How can an antibody grip a mostly helical surface where oily and charged side chains lie side by side? The target is the ribonuclease E inhibitor RraB from Alteromonadaceae, possibly just one domain of it. Its site mixes aromatic rings, small polar groups and charges of both signs, and any polar group that a binder buries needs a partner to replace the water it loses.

Target sequence: MIENKLRCLSNSGFDLSGQRRIEFEFYMTTKVSLDKLFSKLNVQDGSAQLIRRKLKSGGYSLRVRCQVYCNSKHIGEWLSFYTIVGRECNAILENWRFVVRT

Starting antibody Fv: VH: EVQLVESGGGLVQPGGSLRLSCAASGFTGYILSTHWVRQAPGKGLEWVASIFTVTGNTYYADSVKGRFTISADTSKNTAYLQMNSLRAEDTAVYYCARVQFYRGAPIMAYWGQGTLVTVSS VL: DIQMTQSPSSLSASVGDRVTITCRASQSIGNVLAWYQQKPGKAPKLLIYSASTLQSGVPSRFSGSRSGTDFTLTISSLQPEDFATYYCQQDYSSYDTFGQGTKVEIK

Predicted starting complex, target first:
């Protein structure tokens, strides 16, 4: 899973050395959950960029952009942290992706 | 107050077994993993084993692989190190430590005071 | 395995001296390096994480820096309570590795 995604990107010529900007995307159904998660993530990692959005389909999105070392251990640690904090706030970590623009 | 308390150390003969415990209390942060680190008399620190909270994944130093087993009981907030086929070179103070997510980084800030294991005939 | 080569193995210094301890990783570990202080009979105490970030409650005379795979712990003005053994640690891989330690003794 993580390893497969990293392999595919490396095979396509994407540079995985060092830290890369990764975006973690949350979904929740209520604004209360969104505001709670937003507040907790600011406390836990104030350097992360947090992007809130109300979805046209209903519900809310929170995207979290941060710098992560591109190996399975580190990505796994960040996925574990975000999974735990999401559950506390009734939010689901739905996806993660590399952010290629500045 | 945050505490880690190791127990279960003692004197054991070569080939014997011991089970160490690490009881945790007072933690309010996001704990990612628990680790055992040992220190032989007059020597440096040597990482032994890790267990990760969400995945349950375990990792071992080559020197203990196949002989030691790390486990955790989340209901008791306790980690264990089962040590089998003990050798004289396993003689050390065994520390437990926890990695927590803190201000954007995993940090190993919490350590117990250690428990002494002596393997001697 | 990632090897952490720490130097010197020991040093003698006077109160007020500037002390520098180095640690070299055998391969790239980014900034995923921590420094610990250990006094006899005590557990290690975290001083610095992420190569240069000072842990809460640690005096500002301690600092860390990175140049490639070379990492430095600096004590700008040594105090009596700083006589201890210092360890670097990488936690970049799933297999943690400590340096051999540097014993700082009073001259």
């Amino acid at each position: 899973m993580i390893e497969n995604k990293l392999r595919c990107l490396s095979n396509s010529g994407f540079d995985l050395s060092g830290q890369r900007r990764i975006e973690f995307e949350f979904y929740m159904t209520t604004k209360v959950s969104l505001d709670k998660l937003f507040s907790k993530l600011n406390v836990q990692d104030g350097s992360a960029q947090l992007i809130r959005r109300k979805l046209k389909s209903g519900g809310y999105s929170l995207r979290v952009r941060c710098q992560v070392y591109c190996n399975s251990k580190h990505i796994g640690e960040w996925l574990s942290f975000y999974t735990i904090v999401g559950r506390e706030c009734n939010a689901i970590l739905e996806n993660w992706r590399f952010v290629v623009r500045t | 107050e945050v505490q880690l308390v190791e127990s279960g150390g003692g004197l054991v003969q070569p080939g014997g077994s011991l089970r160490l415990s690490c009881a945790a209390s007072g933690f309010t942060g996001y704990i990612l993993s628990t680790h055992w680190v040992r220190q032989a008399p007059g020597k440096g620190l040597e990482w032994v084993a890790s267990i990760f909270t969400v995945t349950g994944n375990t990792y071992y130093a080559d020197s203990v692989k196949g002989r030691f087993t790390i486990s955790a009981d989340t209901s008791k907030n306790t980690a264990y190190l089962q040590m089998n086929s003990l050798r004289a070179e396993d003689t050390a103070v065994y520390y437990c430590a926890r990695v927590q997510f803190y201000r954007g980084a995993p940090i190993m800030a919490y350590w117990g005071q250690g428990t002494l294991v002596t393997v001697s005939s | 395995d990632i090897q952490m080569t720490q130097s010197p193995s020991s040093l003698s210094a006077s109160v007020g001296d500037r002390v520098t301890i180095t640690c070299r990783a055998s391969q790239s570990i980014g900034n995923v390096l921590a420094w610990y202080q250990q006094k006899p009979g005590k557990a290690p105490k975290l001083l610095i994480y992420s190569a240069s970030t000072l842990q809460s409650g640690v005096p500002s005379r301690f600092s860390g820096s990175r140049s490639g795979t070379d990492f430095t712990l600096t004590i700008s003005s040594l105090q009596p309570e700083d006589f201890a053994t210092y360890y670097c640690q990488q936690d970049y891989s799933s297999y943690d590795t400590f340096g051999q330690g540097t014993k700082v003794e009073i001259k």

All structures and binding effects described here come from calculation, not from experiment. Binder residues are marked HC (heavy chain) or LC (light chain) and numbered sequentially along each chain; unmarked residues belong to the target. Each candidate is built on the current lead, the best design so far, and compared with it.

What happens when the starting design takes HC R103Q and LC Y92H? The candidate is predicted to bind far more weakly. In the lead, HC Arg103 in CDR-H3 makes a backbone hydrogen bond with Gln44, while LC Tyr92 in CDR-L3 lies against Tyr69 and bonds through its backbone to His74. A smaller, more polar histidine may cover Tyr69 less well, but the candidate has no reliable pose in which to check.

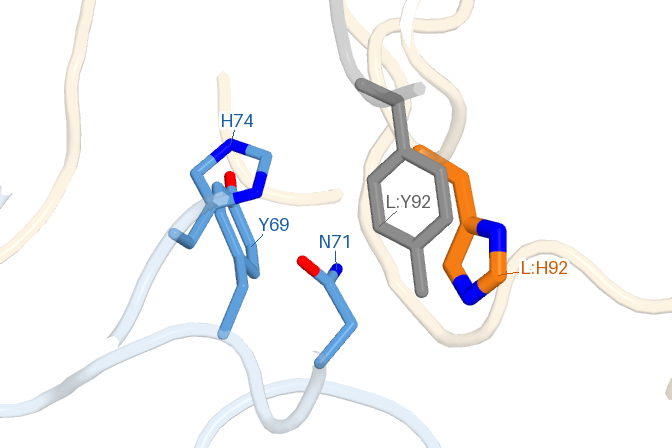
LC Y92H is shown near Tyr69, Asn71 and His74, with the old side chain gray, the new one orange and target residues blue. Throughout, dashed lines are the polar contacts of just the one model drawn; only those that persist from model to model count as bonds in the text.

How do HC G104I and LC D91N fare together? The calculation strongly disfavors them. HC Gly104 bonds backbone to backbone with Gln44, and LC Asp91 forms a salt bridge with Lys73. Branched isoleucine may not tolerate the loop shape that glycine allows, though without a trustworthy pose this is only a guess.

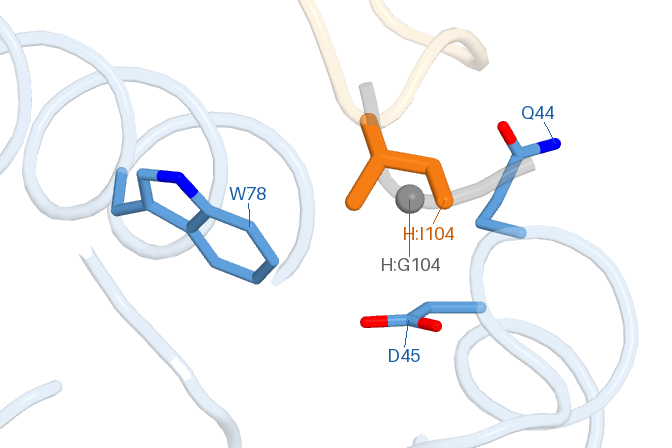
HC G104I is overlaid on the earlier pose beside Gln44, Asp45 and Trp78.

What about HC P106Y with LC D91W? This is a much poorer predicted binder. HC Pro106 rests against Glu77, and LC Asp91 sits close to the same residue. Two large rings could crowd this spot, and losing proline could loosen CDR-H3, but again no dependable pose emerges.

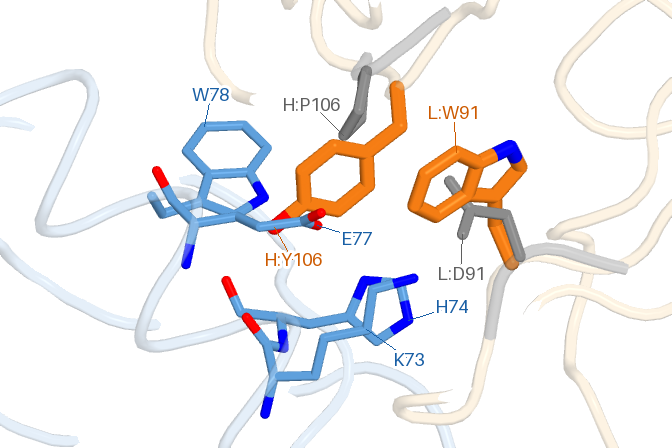
LC D91W and HC P106Y are overlaid on the earlier pose near Lys73, His74, Glu77 and Trp78.

What follows from HC F52N and LC G30Y? The candidate is predicted to bind far more tightly and becomes the current lead. In CDR-H2, HC Phe52 lay against charged Lys73 and Glu77; asparagine instead hydrogen-bonds to Ser80 and the backbone of Gly76. In CDR-L1, LC Gly30 only grazed Tyr69, whereas tyrosine covers both Tyr69 and Gly18 and bonds to the Gly18 backbone. HC Val54 and HC Tyr59 also gain hydrogen bonds, although LC Asn31 loses its backbone bond to Tyr69. Both edits plausibly help, one by matching polar groups and the other by extending the interface.

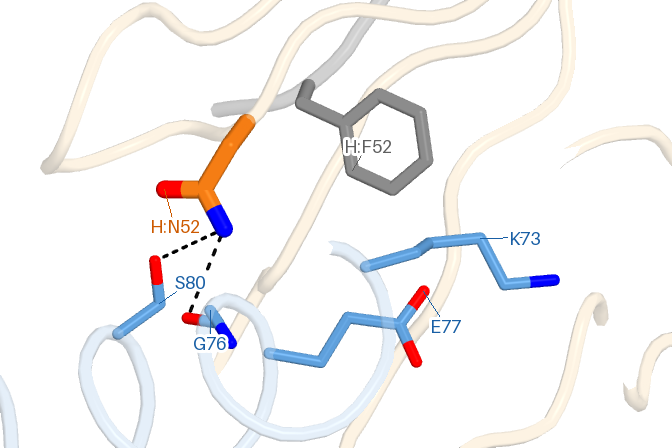
HC F52N is shown with Lys73, Gly76, Glu77 and Ser80.

Where do LC D91S and LC S94N leave the design? They are favored by the calculation, and the current lead now carries both. LC Ser91 keeps the backbone bonds to Lys73 and His74, giving up a salt bridge but also removing a negative charge near Glu77. LC Ser94 hardly reached Lys73; asparagine fits against Asn71 and Lys73 and bonds to Ser72 and the Lys73 backbone. The gain may come from less repulsion, the new bonds, or both.

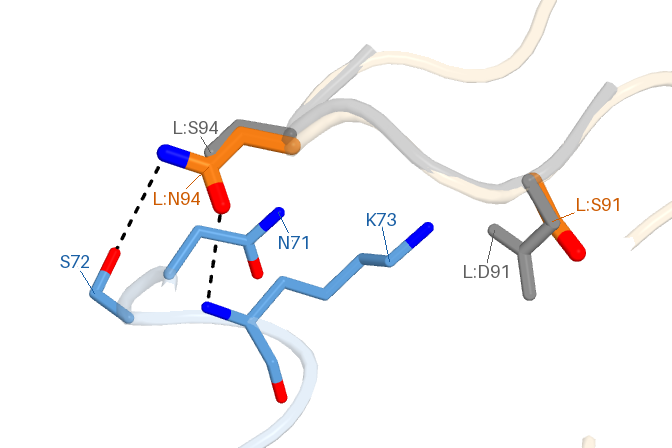
LC D91S and LC S94N are shown beside Asn71, Ser72 and Lys73.

What is the effect of HC S33L and HC N52W? Predicted binding is much weaker. HC Ser33 only brushed Glu77, and leucine finds no lasting contact. Tryptophan leans on Glu77 in place of the bonds HC Asn52 made to Gly76 and Ser80. The pose shifts, and HC Tyr30 leaves Ile84 and Glu88, suggesting that the added bulk does not fit.

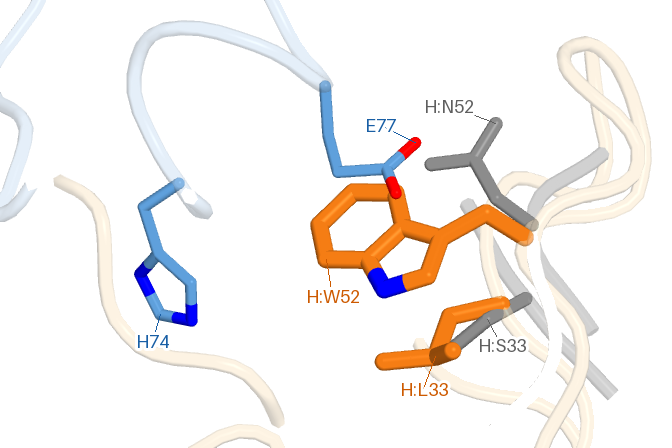
HC N52W and HC S33L are shown near His74 and Glu77, with the old binder overlaid on the new pose.

How does the lead respond to HC R103S and LC Y30I? The pair is strongly disfavored by the calculation. HC position 103 now makes only glancing contact with Gln44, whether arginine or serine. Isoleucine at LC 30 still meets Tyr69 but loses both the contact and the hydrogen bond with Gly18, and HC Phe101 parts from Asp45. The lost reach to Gly18 is a plausible cause, though the edits are not tested apart.

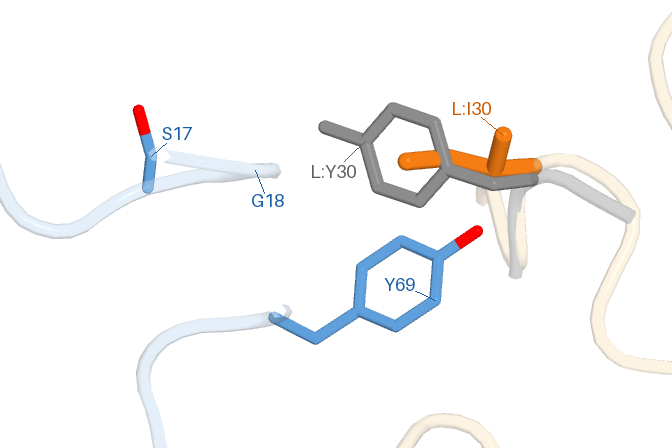
LC Y30I is shown with Ser17, Gly18 and Tyr69.

What comes of HC Y59V and LC S93L? Predicted binding is about the same, and the lead stays. Valine gives up the hydrogen bonds HC Tyr59 made to Ser72 and the Lys73 backbone, along with its contact with that lysine. Leucine at LC 93 keeps the bond to Lys73, which uses the binder's backbone. Either HC Tyr59 contributes less than its contacts suggest, or the leucine offsets the loss.

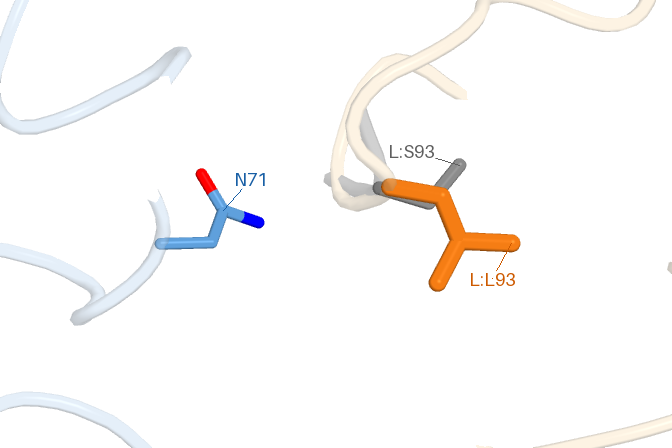
LC S93L is shown beside Asn71.

And if LC S93L is paired with LC N94A? The result is a poorer predicted binder. Leucine again keeps its backbone bond, but alanine loses the bonds to Ser72 and Lys73 and the contact with Asn71. HC Val54 also loses its bond to Ser80. Since the leucine was tolerated in the previous candidate, the alanine is the likelier cause.

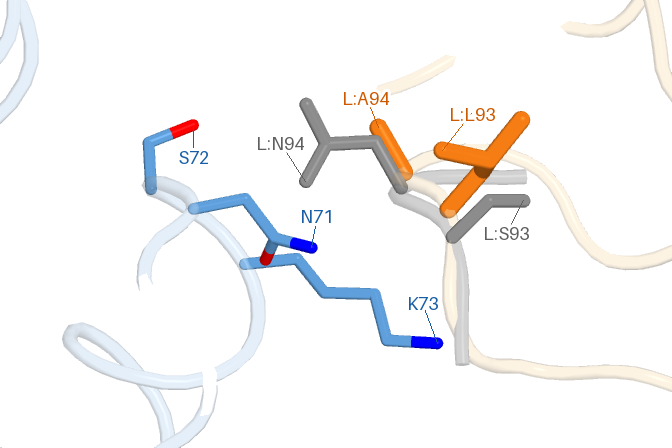
LC N94A and LC S93L are shown near Asn71, Ser72 and Lys73.

How do HC L32H and LC S93D compare with the lead? The candidate is predicted to bind more weakly. HC Leu32 in CDR-H1 nestles against Glu77, Ser80 and Phe81; histidine touches Ser80 and Ile84 instead. HC Ser33 gains a bond to Glu77, but HC Tyr30 and HC Phe101 both leave Gln44. Aspartate at LC 93 retains the backbone bond without gaining a salt bridge. Losing nonpolar contact with Phe81 may be part of the cost.

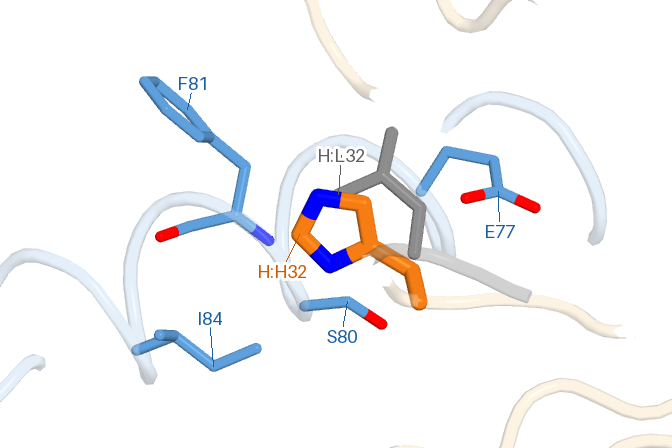
HC L32H is shown with Glu77, Ser80, Phe81 and Ile84.

What do HC L32Y and LC S91T bring? The calculation disfavors them. Threonine preserves the backbone bonds of LC Ser91 to Lys73 and His74. Tyrosine, like histidine, trades Glu77 and Phe81 for Ile84, and nearby HC Tyr30 loses Gln44, Phe81 and Val85. A polar ring at HC 32 seems to unsettle the packing around Phe81.

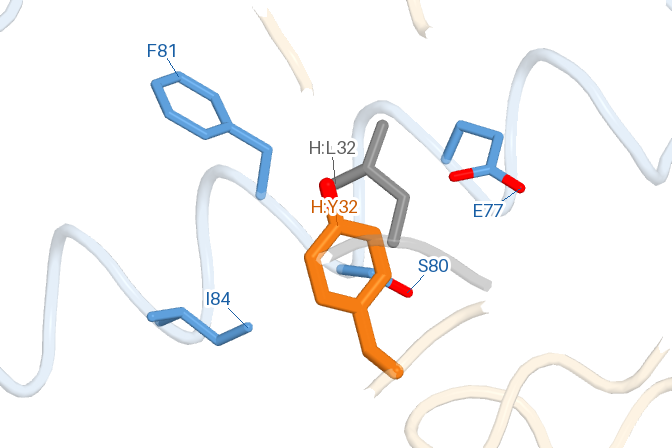
HC L32Y is shown near Glu77, Ser80, Phe81 and Ile84, with the old binder overlaid on the new pose.

What if HC L32F accompanies LC N94A? This candidate is predicted to bind much more weakly. Phenylalanine keeps the leucine's contacts with Glu77, Ser80 and Phe81, while alanine again strips the hydrogen bonds from LC 94. Bonds from HC Asn52, HC Val54 and HC Tyr59 also disappear. The alanine is again suspect, although the drop is larger than in its earlier pairing.

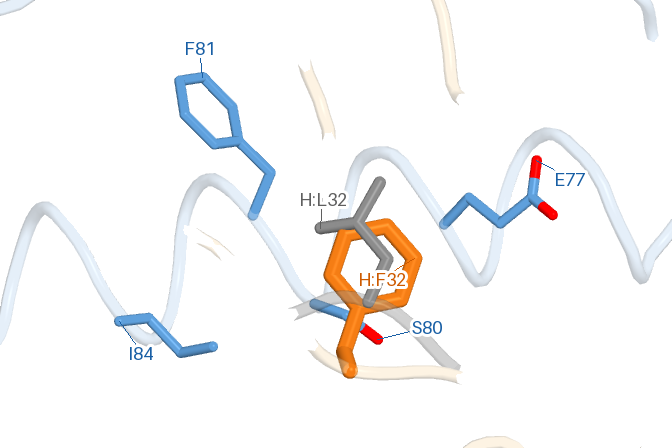
HC L32F is shown beside Glu77, Ser80, Phe81 and Ile84.

How does LC S93D fare alongside LC N94Y? Together they make a poorer predicted binder. Aspartate keeps the backbone bond to Lys73, and tyrosine still bonds to Ser72 and the Lys73 backbone, though it no longer touches Asn71. Elsewhere, the bonds from HC Asn52 to Gly76 and HC Val54 to Ser80 are lost. The local contacts explain little; either the larger ring or the added charge may be responsible.

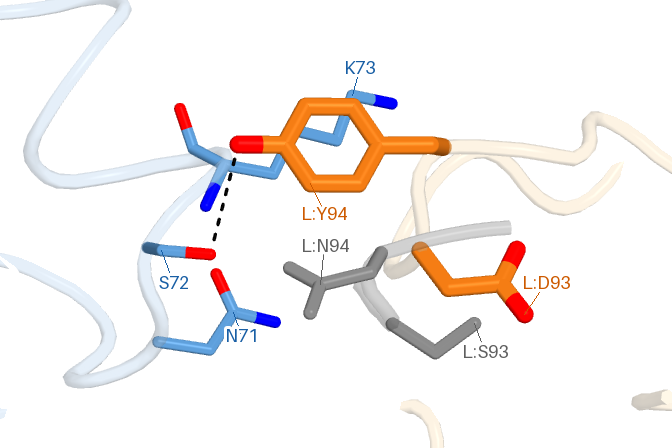
LC N94Y and LC S93D are shown with Asn71, Ser72 and Lys73.

What results from HC L32F with HC N57M? The calculation finds little difference, so the lead is kept. Phenylalanine holds Ser80 and Phe81 while exchanging Glu77 for Ile84. HC Asn57 in CDR-H2 scarcely met Ile2, whereas methionine rests on Ser72. HC Ser33 gains a bond as HC Asn52 and HC Val54 each lose one, so gains and losses may cancel. Phenylalanine thus looks tolerable here, which adds to the suspicion of LC N94A.

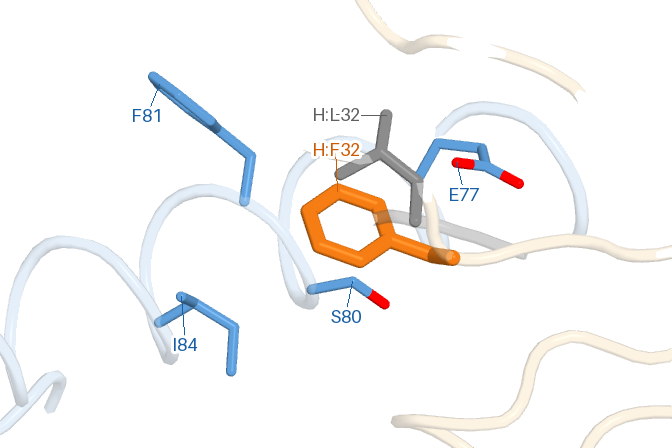
HC L32F is shown among Glu77, Ser80, Phe81 and Ile84.

Where do LC Y30L and LC N94H lead? Predicted binding becomes far weaker. Leucine still covers Gly18 and Tyr69 but has no hydroxyl to bond to the Gly18 backbone. Histidine touches Lys73 yet makes none of the asparagine's hydrogen bonds. Both positions keep some contact while losing polar partners, which suggests that filling the space is not enough.

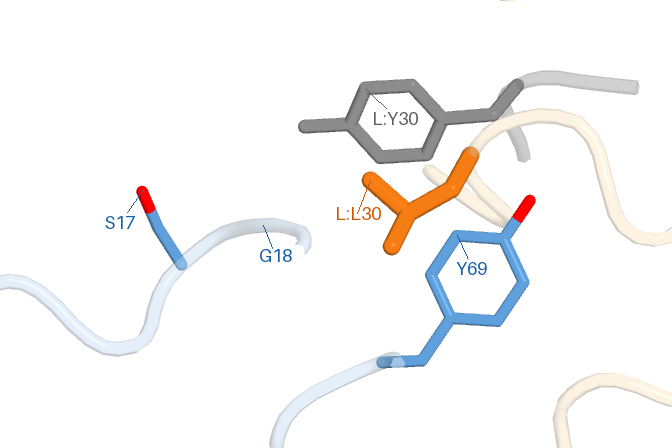
LC Y30L is shown near Ser17, Gly18 and Tyr69.

What is the outcome of HC Y30S and LC D96Y? The calculation strongly disfavors this candidate. HC Tyr30 spans Gln44, Phe81, Ile84, Val85 and Glu88 and hydrogen-bonds to that glutamate; serine retains only Phe81. LC Asp96 in CDR-L3 forms a salt bridge with Lys73, whereas tyrosine merely skims Lys73 and Glu77. Uncovering the hydrophobic patch and removing the lysine's charge partner could each be costly.

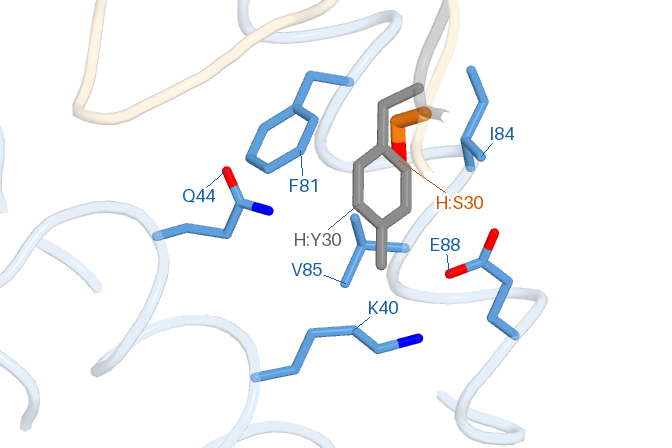
HC Y30S is shown with Lys40, Gln44, Phe81, Ile84, Val85 and Glu88.

How do HC N57L and HC V99P turn out? They give a much poorer predicted binder. Leucine reaches Ser72, as methionine did, and HC position 99 only grazes Glu77 before and after. HC Arg103 regains its backbone bond to Gln44, but HC Tyr30 loses Gln44, Phe81 and Val85. Contacts at the edited positions do not explain the drop; proline may distort the base of CDR-H3.

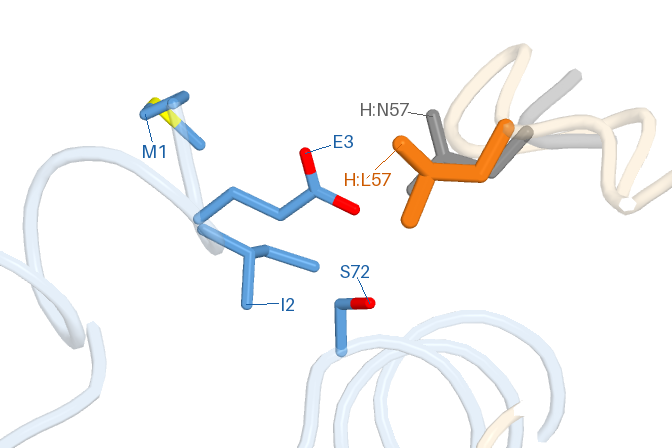
HC N57L is shown near Met1, Ile2, Glu3 and Ser72.

The best design overall carries HC F52N, LC G30Y, LC D91S and LC S94N. It is predicted to bind far more tightly than the starting design, and its interface is modelled with confidence.

Final sequence: VH: EVQLVESGGGLVQPGGSLRLSCAASGFTGYILSTHWVRQAPGKGLEWVASINTVTGNTYYADSVKGRFTISADTSKNTAYLQMNSLRAEDTAVYYCARVQFYRGAPIMAYWGQGTLVTVSS VL: DIQMTQSPSSLSASVGDRVTITCRASQSIYNVLAWYQQKPGKAPKLLIYSASTLQSGVPSRFSGSRSGTDFTLTISSLQPEDFATYYCQQSYSNYDTFGQGTKVEIK

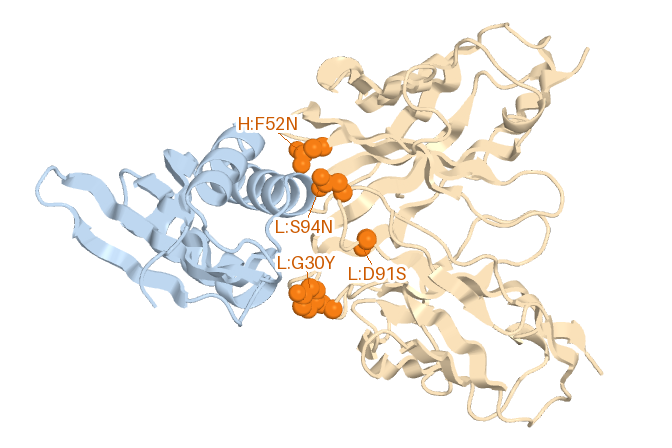
The final complex is shown with the target pale blue, the binder pale orange and side chains that differ from the start as orange spheres.

For this target, the predictions favor nonpolar cover around Phe81 and well-placed hydrogen bonds along the stretch from Asn71 to Ser80. Tyrosine at HC 30 covers Phe81, Ile84 and Val85 while bonding to Glu88, supported by HC Phe101, HC Val54 and leucine, or perhaps phenylalanine, at HC 32. Asparagine suits HC 52, facing Gly76 and Ser80, and LC 94, facing Ser72 and Lys73. Tyrosine at LC 30 offers a ring for Tyr69 and a hydroxyl for Gly18, with LC Tyr92 also against Tyr69. Lys73 is served by CDR-L3 backbone bonds and aspartate at LC 96, with small, neutral serine at LC 91.

The predictions also favor keeping HC Gly104 and HC Pro106, while HC 57 and HC 59 look more forgiving. They argue against bulk at HC 52 or LC 91, polar rings at HC 32, proline at HC 99, aspartate at LC 93, and replacing either Tyr30 or LC Asn94. Because every edit comes paired with another, these preferences for single positions remain inferences.